Interviewer: The target is a bacterial acyl carrier protein, and the binder is a nanobody, numbered sequentially along its chain.

Target: MKATVENVKEVIAEAEVLGDASEMKNDIPLRDQGIDSLDVVNVYLLLEEKFDIKIPDEDLSQVRTISDIVEYINKKVD

Starting nanobody: QVQLVESGGGLVQAGGSLRLSCAASGSIADARAVGWYRQAPGKQRELVAAIYGQVFPAYADSVKGRFTLSRDNAKNTVYLQMNSLKPEDTAVYYCNVYIGRDYWGQGTQVTVSS

Here is the predicted structure of the unmutated complex.
Amino acid sequence: MKATVENVKEVIAEAEVLGDASEMKNDIPLRDQGIDSLDVVNVYLLLEEKFDIKIPDEDLSQVRTISDIVEYINKKVD
Amino acid sequence: QVQLVESGGGLVQAGGSLRLSCAASGSIADARAVGWYRQAPGKQRELVAAIYGQVFPAYADSVKGRFTLSRDNAKNTVYLQMNSLKPEDTAVYYCNVYIGRDYWGQGTQVTVSS
């Protein structure tokens, strides 16, 4: 399944980290937009489940923003 | 199947410290997340601390700076060092390991007296 800004924002909303994920900026790190460190863990777990991927530790620097996440997932699912 | 056994709980005075241990019966090296939850009487279970993968530790705001989560894959053990304990930290603490699904321990009581 391909990642989009929209379906990544849906995952973030499912993690109950923000009441309105549609207001999030695509190029600002999640942690700088009101998502605390525990919620980020939950977001990563939900992304792995939804897209059937693994995000190894060395790749964590590549998944800081919504734009990063979309690009990363689409590279992995291809 | 993974079995988890918590230890290290007990009664401690406010300002004190405890170290919780969670021993796993099998390998946790492949766990996507390990952590600790807690549940106080009459409250919902809440996530206290988690490590994603091997490196990314995360903490609830209420315990940041006071609690430290670590894992030792060689010993199949997860630790929670709890410092500067407060009566509000009183709860049953549950170890959690996620390997395709959640595995839970039976819990260890932590009681912090004022």

Where is the site?

Designer: It is a largely helical face of the target, with hydrophobic Leu38, Val40, Val41, Tyr44, Leu45 and Leu60 alongside acidic Glu48, Glu49 and Asp57. All structures and outcomes here are computed by a prediction model, so real binding may differ.

Interviewer: Each mutant is compared with the template, the best nanobody so far. What is the net effect of Ala50→Leu + Ala58→Gln + Tyr59→Ile?

Designer: A predicted loss in binding. In the template's CDR2, Ala58 rests on target Ser37 and Leu38, Tyr59's backbone hydrogen-bonds to Ser37, and Ala50 grazes Leu38 and Val41. The mutant has no reliable pose, perhaps because larger side chains crowd this patch.

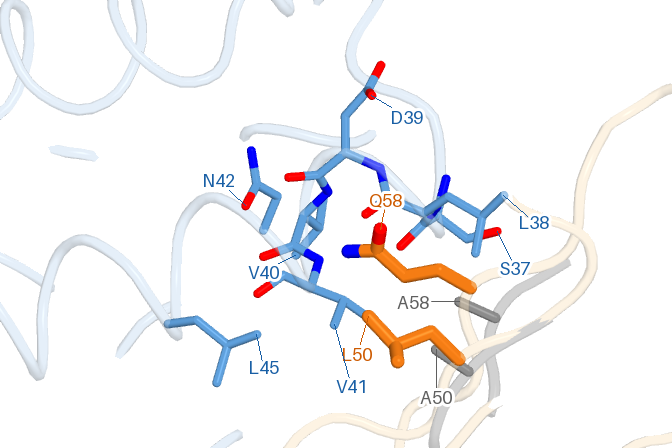
Ala58→Gln and Ala50→Leu overlaid on the template's pose near target Ser37, Leu38 and Val41, with old side chains gray, new ones orange and target residues blue. Only one of the repeated predictions is pictured each time, with dashes for its possible hydrogen bonds; only those that persist from model to model count as bonds in the text.

Interviewer: Does Ala33→Phe + Tyr52→Trp reduce affinity?

Designer: Yes, predicted affinity decreases. Ala33 in CDR1 touches target Leu45, while Tyr52 in CDR2 lies against Val41, Tyr44, Leu45, Glu48 and Leu60. The model cannot place the mutant confidently; two bigger side chains may overfill the space around Leu45.

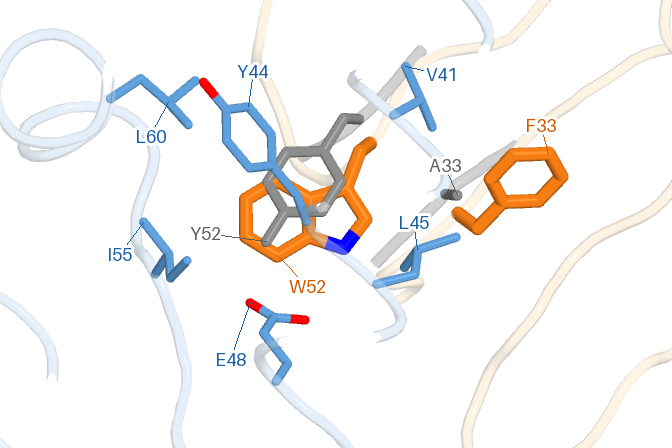
Tyr52→Trp and Ala33→Phe overlaid on the template's pose near target Val41, Tyr44 and Leu45.

Interviewer: Is Tyr52→Phe + Gly53→Ser an upgrade?

Designer: No, a predicted downgrade, with an uncertain pose. Phenylalanine lacks the hydroxyl that bonds to target Glu48, and serine adds a side chain where glycine skims target Asp57. Either could be responsible.

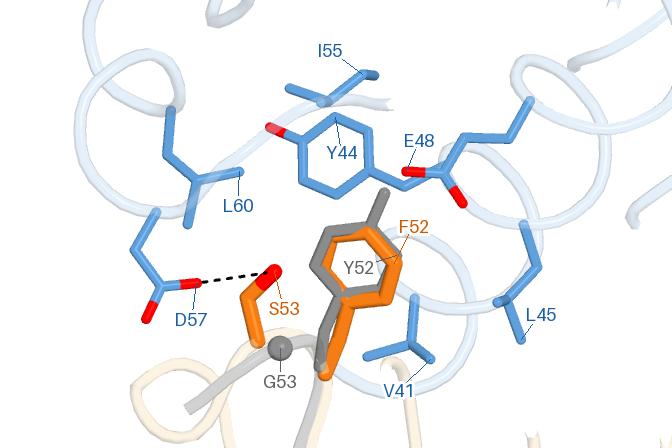
Tyr52→Phe and Gly53→Ser near target Tyr44, Glu48 and Asp57.

Interviewer: Which way does Ala29→Ser + Tyr52→Phe + Pro57→Gly shift affinity?

Designer: Sharply upward in the prediction, making this the template. Phe52 gives up the Glu48 hydrogen bond but keeps its packing and adds target Ile55, plausibly suiting these hydrophobic surroundings. Binder positions 29 and 57 make no steady contact before or after.

Elsewhere, binder Tyr98 gains a hydrogen bond to target Glu49, binder Val55 gains a backbone bond to target Asp57, and binder Asp61 no longer sits near the like-charged target Asp36. No single mutation can take the credit, though Gly53→Ser now looks the likelier culprit in the previous mutant.

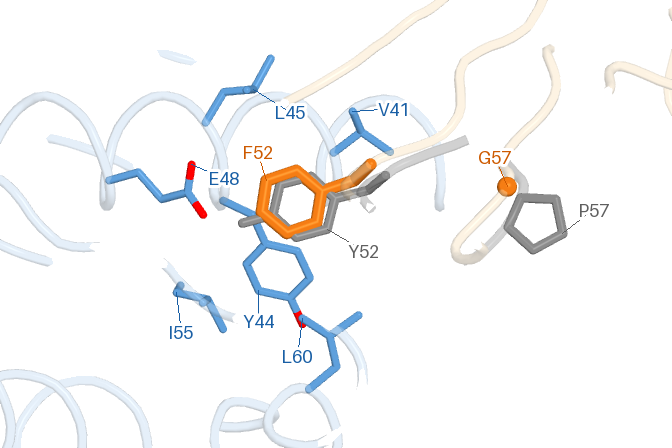
Tyr52→Phe and Pro57→Gly, shown with target Tyr44, Leu45, Ile55 and Leu60.

Interviewer: What would you expect Gly57→Thr + Asp102→Glu to do to binding?

Designer: Probably strengthen it, and both are carried forward. Neither position, in CDR2 and CDR3 respectively, steadily touches the target before or after, so contacts don't explain the result.

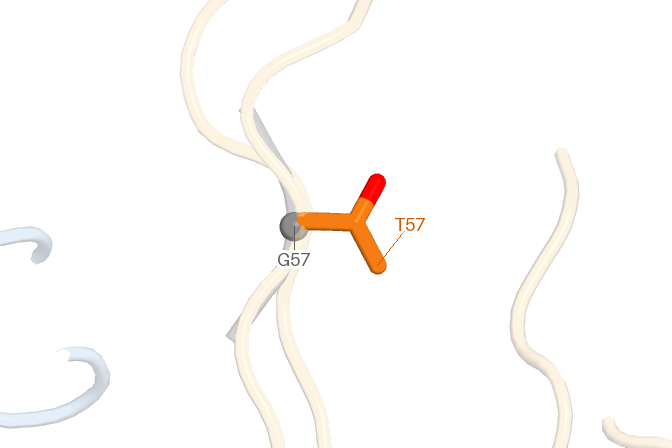
Gly57→Thr, with no target residue close enough to draw.

Interviewer: What is the net effect of Ala33→Lys + Val55→Thr?

Designer: A predicted gain, and this becomes the template. Lys33 keeps alanine's contact with target Leu45, adds Val41 and hydrogen-bonds to Asn42; lysine offers both a greasy stem and a polar tip. Thr55 keeps the backbone bond to target Asp57 and trades valine's packing for another hydrogen bond. Either or both may help.

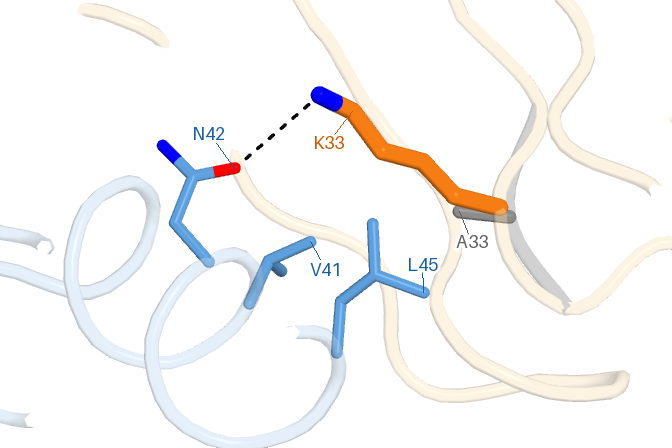
Ala33→Lys beside target Val41, Asn42 and Leu45.

Interviewer: Does Phe52→Leu + Phe56→Asp reduce affinity?

Designer: Yes, predicted affinity falls steeply, and no dependable pose emerges. The template's two rings cover the hydrophobic patch, with Phe56 on target Val40, Val41 and Leu60. Shrinking one and replacing the other with a charge probably undermines that packing.

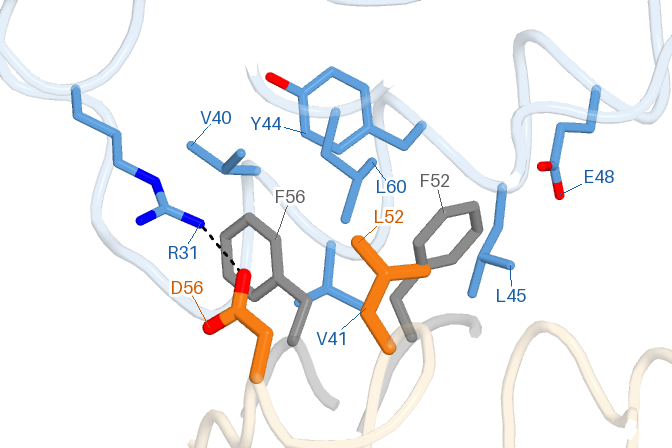
Phe52→Leu and Phe56→Asp near target Val40, Val41, Tyr44 and Leu60.

Interviewer: Is Arg32→Lys + Gly53→Asn + Tyr98→Phe an upgrade?

Designer: No, a large predicted downgrade, with the pose unresolved. Arg32 in CDR1 forms a salt bridge with target Glu48 and bonds to Ile55's backbone, a double role lysine may struggle to fill. Tyr98 in CDR3 lies on target Leu45 and Glu49, and phenylalanine lacks its hydroxyl for bonding to Glu49. Asn53 also adds bulk, so the blame cannot be separated.

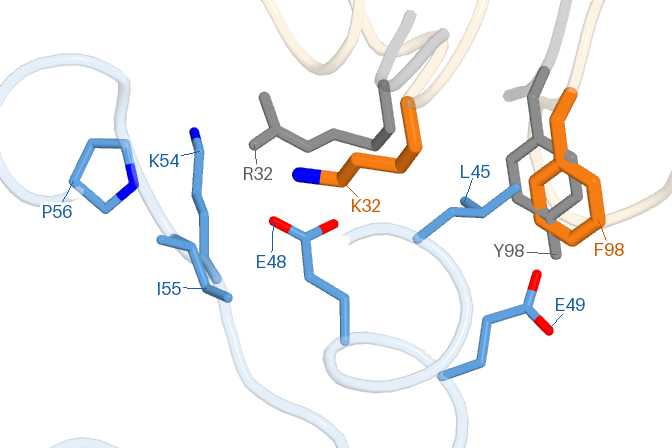
Arg32→Lys and Tyr98→Phe near target Glu48, Glu49 and Ile55.

Interviewer: Which way does Lys33→Ala + Phe56→Tyr shift affinity?

Designer: Likely downward, according to the model. Tyr56 touches the same target residues as phenylalanine, whereas Ala33 keeps Leu45 but loses Val41 and the Asn42 bond. That points toward the missing lysine, though the added hydroxyl may matter too.

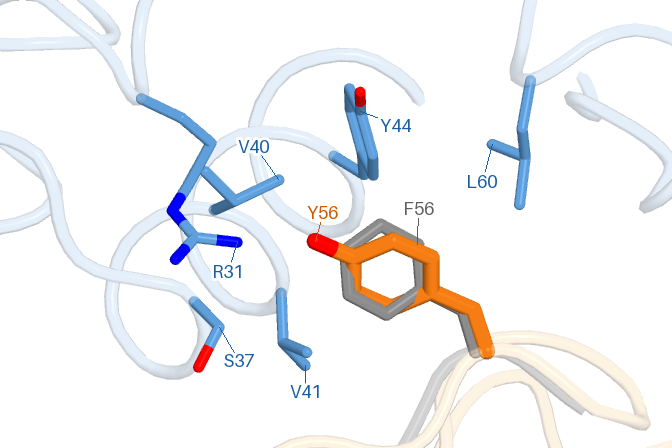
Phe56→Tyr near target Val40, Val41 and Leu60.

Interviewer: What would you expect from Lys33→Ala + Phe52→Tyr?

Designer: Probably weaker binding, the model suggests. Ala33 sheds the same contacts again. Tyr52 regains its bond to target Glu48 but loses Ile55, and binder Tyr98 lets go of target Glu49. The restored hydrogen bond apparently cannot offset those losses.

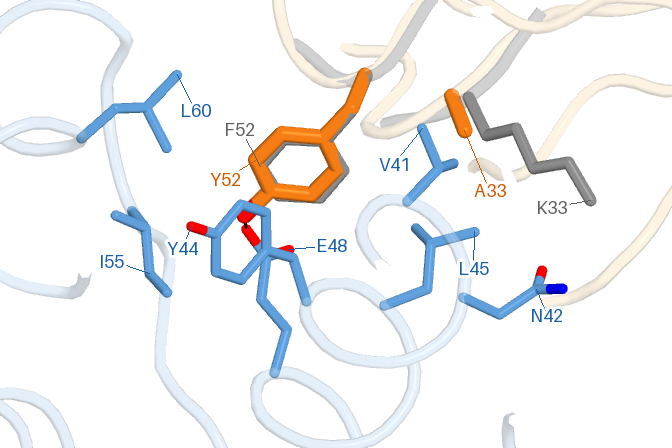
Phe52→Tyr and Lys33→Ala near target Asn42, Glu48 and Ile55.

Interviewer: What is the net effect of Phe52→Ile + Ala58→Asp?

Designer: A large predicted loss, without a trustworthy pose. Branched isoleucine may not reproduce the ring's broad packing, and aspartate brings a charge to where alanine meets target Ser37 and hydrophobic Leu38.

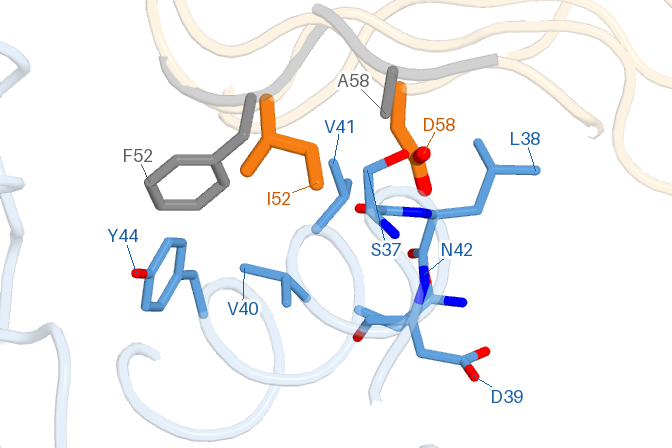
Phe52→Ile and Ala58→Asp overlaid on the template's pose near target Ser37, Leu38 and Val41.

Interviewer: Does Lys33→Tyr + Phe52→Leu reduce affinity?

Designer: Yes, predicted affinity drops heavily, and the placement is uncertain. Tyrosine may be too broad for lysine's spot by target Val41, Asn42 and Leu45, while leucine again removes the central ring.

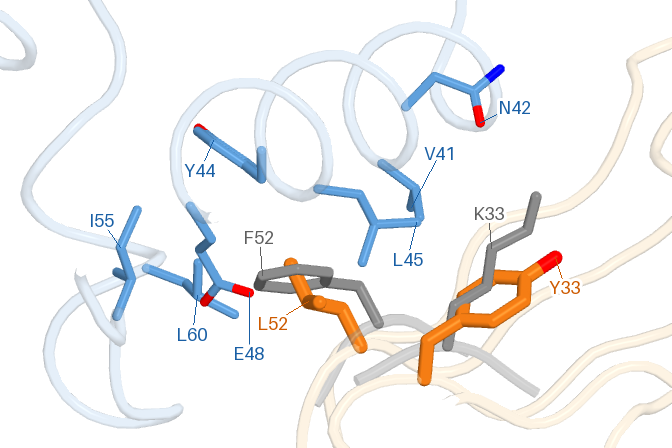
Phe52→Leu and Lys33→Tyr near target Val41, Asn42 and Leu45.

Interviewer: Is Ser29→Ala + Thr55→Val + Thr57→Pro an upgrade?

Designer: No, a predicted downgrade. Val55 keeps the backbone bond to target Asp57 but swaps the other bond for packing. Binder positions 29 and 57 still make no steady contact, yet binder Phe56 leaves target Val40, Val41 and Leu60 for Asp57. Proline might be reshaping the loop, although nothing isolates its effect.

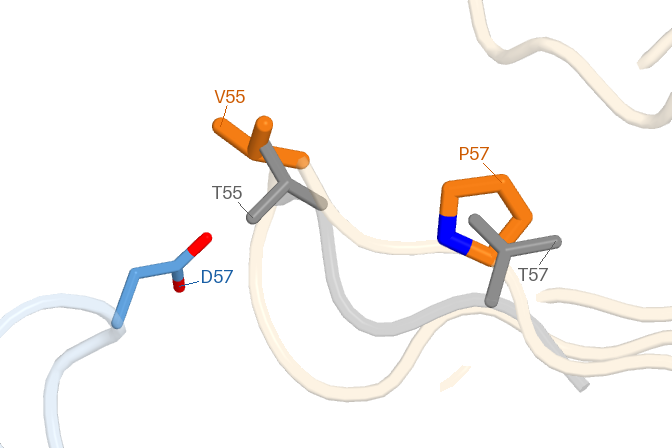
Thr55→Val and Thr57→Pro, shown with target Asp57.

Interviewer: Which way does Phe56→Leu + Gly100→Glu shift affinity?

Designer: Neither; predicted affinity is about unchanged, and the template stays. Leu56 keeps target Leu60 and exchanges Val40 and Val41 for Tyr44, so a smaller hydrophobic residue seems workable. In CDR3, Gly100 only brushes target Glu49, and Glu100 makes no steady contact.

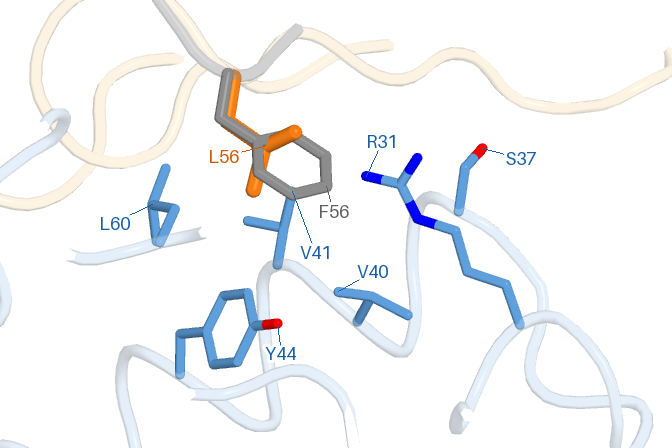
Phe56→Leu near target Val40, Val41, Tyr44 and Leu60.

Interviewer: What would you expect Arg32→Thr + Gly53→Glu to do?

Designer: Weaken predicted binding greatly, leaving no credible pose. Threonine cannot supply arginine's salt bridge to target Glu48, and glutamate puts a negative charge near target Asp57. Both seem ill suited to this acidic edge.

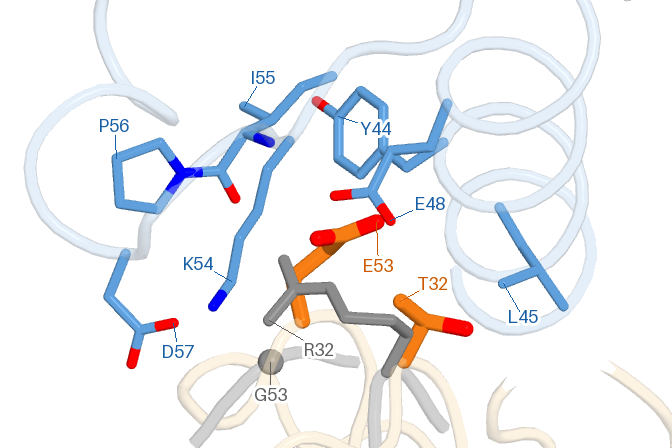
Arg32→Thr and Gly53→Glu overlaid on the template's pose near target Glu48, Ile55 and Asp57.

Interviewer: What is the net effect of Thr55→Ser + Ala58→Pro?

Designer: Essentially none is predicted, so the template stands. Ser55 preserves both bonds to target Asp57, and Pro58 adds target Val41 to Ser37 and Leu38. Meanwhile, binder Phe52 stops touching target Ile55 and binder Tyr98 packs less on Glu49, perhaps cancelling any benefit.

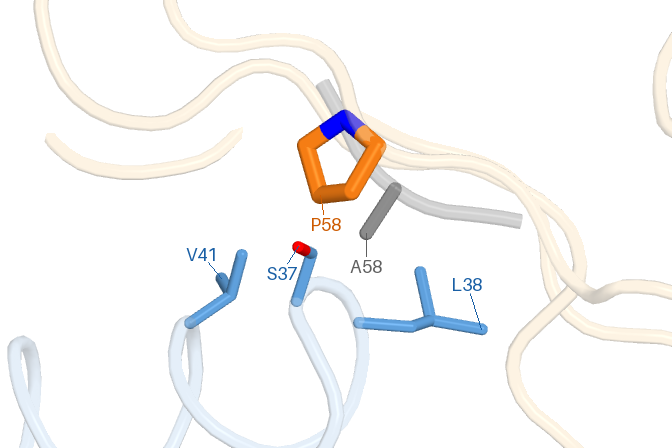
Ala58→Pro beside target Ser37, Leu38 and Val41.

Interviewer: Which design comes out best overall?

Designer: The one carrying Ala29→Ser + Ala33→Lys + Tyr52→Phe + Val55→Thr + Pro57→Thr + Asp102→Glu. It is predicted to bind far better than the start, with a confidently modelled interface.

Final nanobody: QVQLVESGGGLVQAGGSLRLSCAASGSISDARKVGWYRQAPGKQRELVAAIFGQTFTAYADSVKGRFTLSRDNAKNTVYLQMNSLKPEDTAVYYCNVYIGREYWGQGTQVTVSS

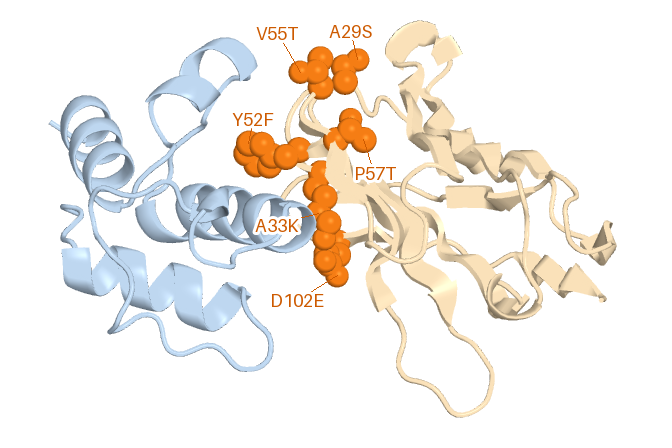
The final complex, with the target pale blue, the binder pale orange and side chains that differ from the start as orange spheres.

Interviewer: What does this target want from a binder?

Designer: The predictions favor a hydrophobic center: phenylalanine at binder position 52 against target Val41, Tyr44, Leu45, Ile55 and Leu60, supported by phenylalanine or leucine at 56. Compact alanine or proline at 58 joins framework Leu47 on target Leu38.

Around that center they favor polar partners: binder Arg32 for target Glu48, Lys33 for Asn42, Tyr98 for Glu49, and threonine or serine at 55, helped by Gln54's backbone, for Asp57.

The mutations come in combinations, so the cautions are inferences. The predictions argue against replacing binder Arg32 or Gly53, against rings at 33, against tryptophan or aliphatic residues at 52, and against acidic side chains at 56 or 58.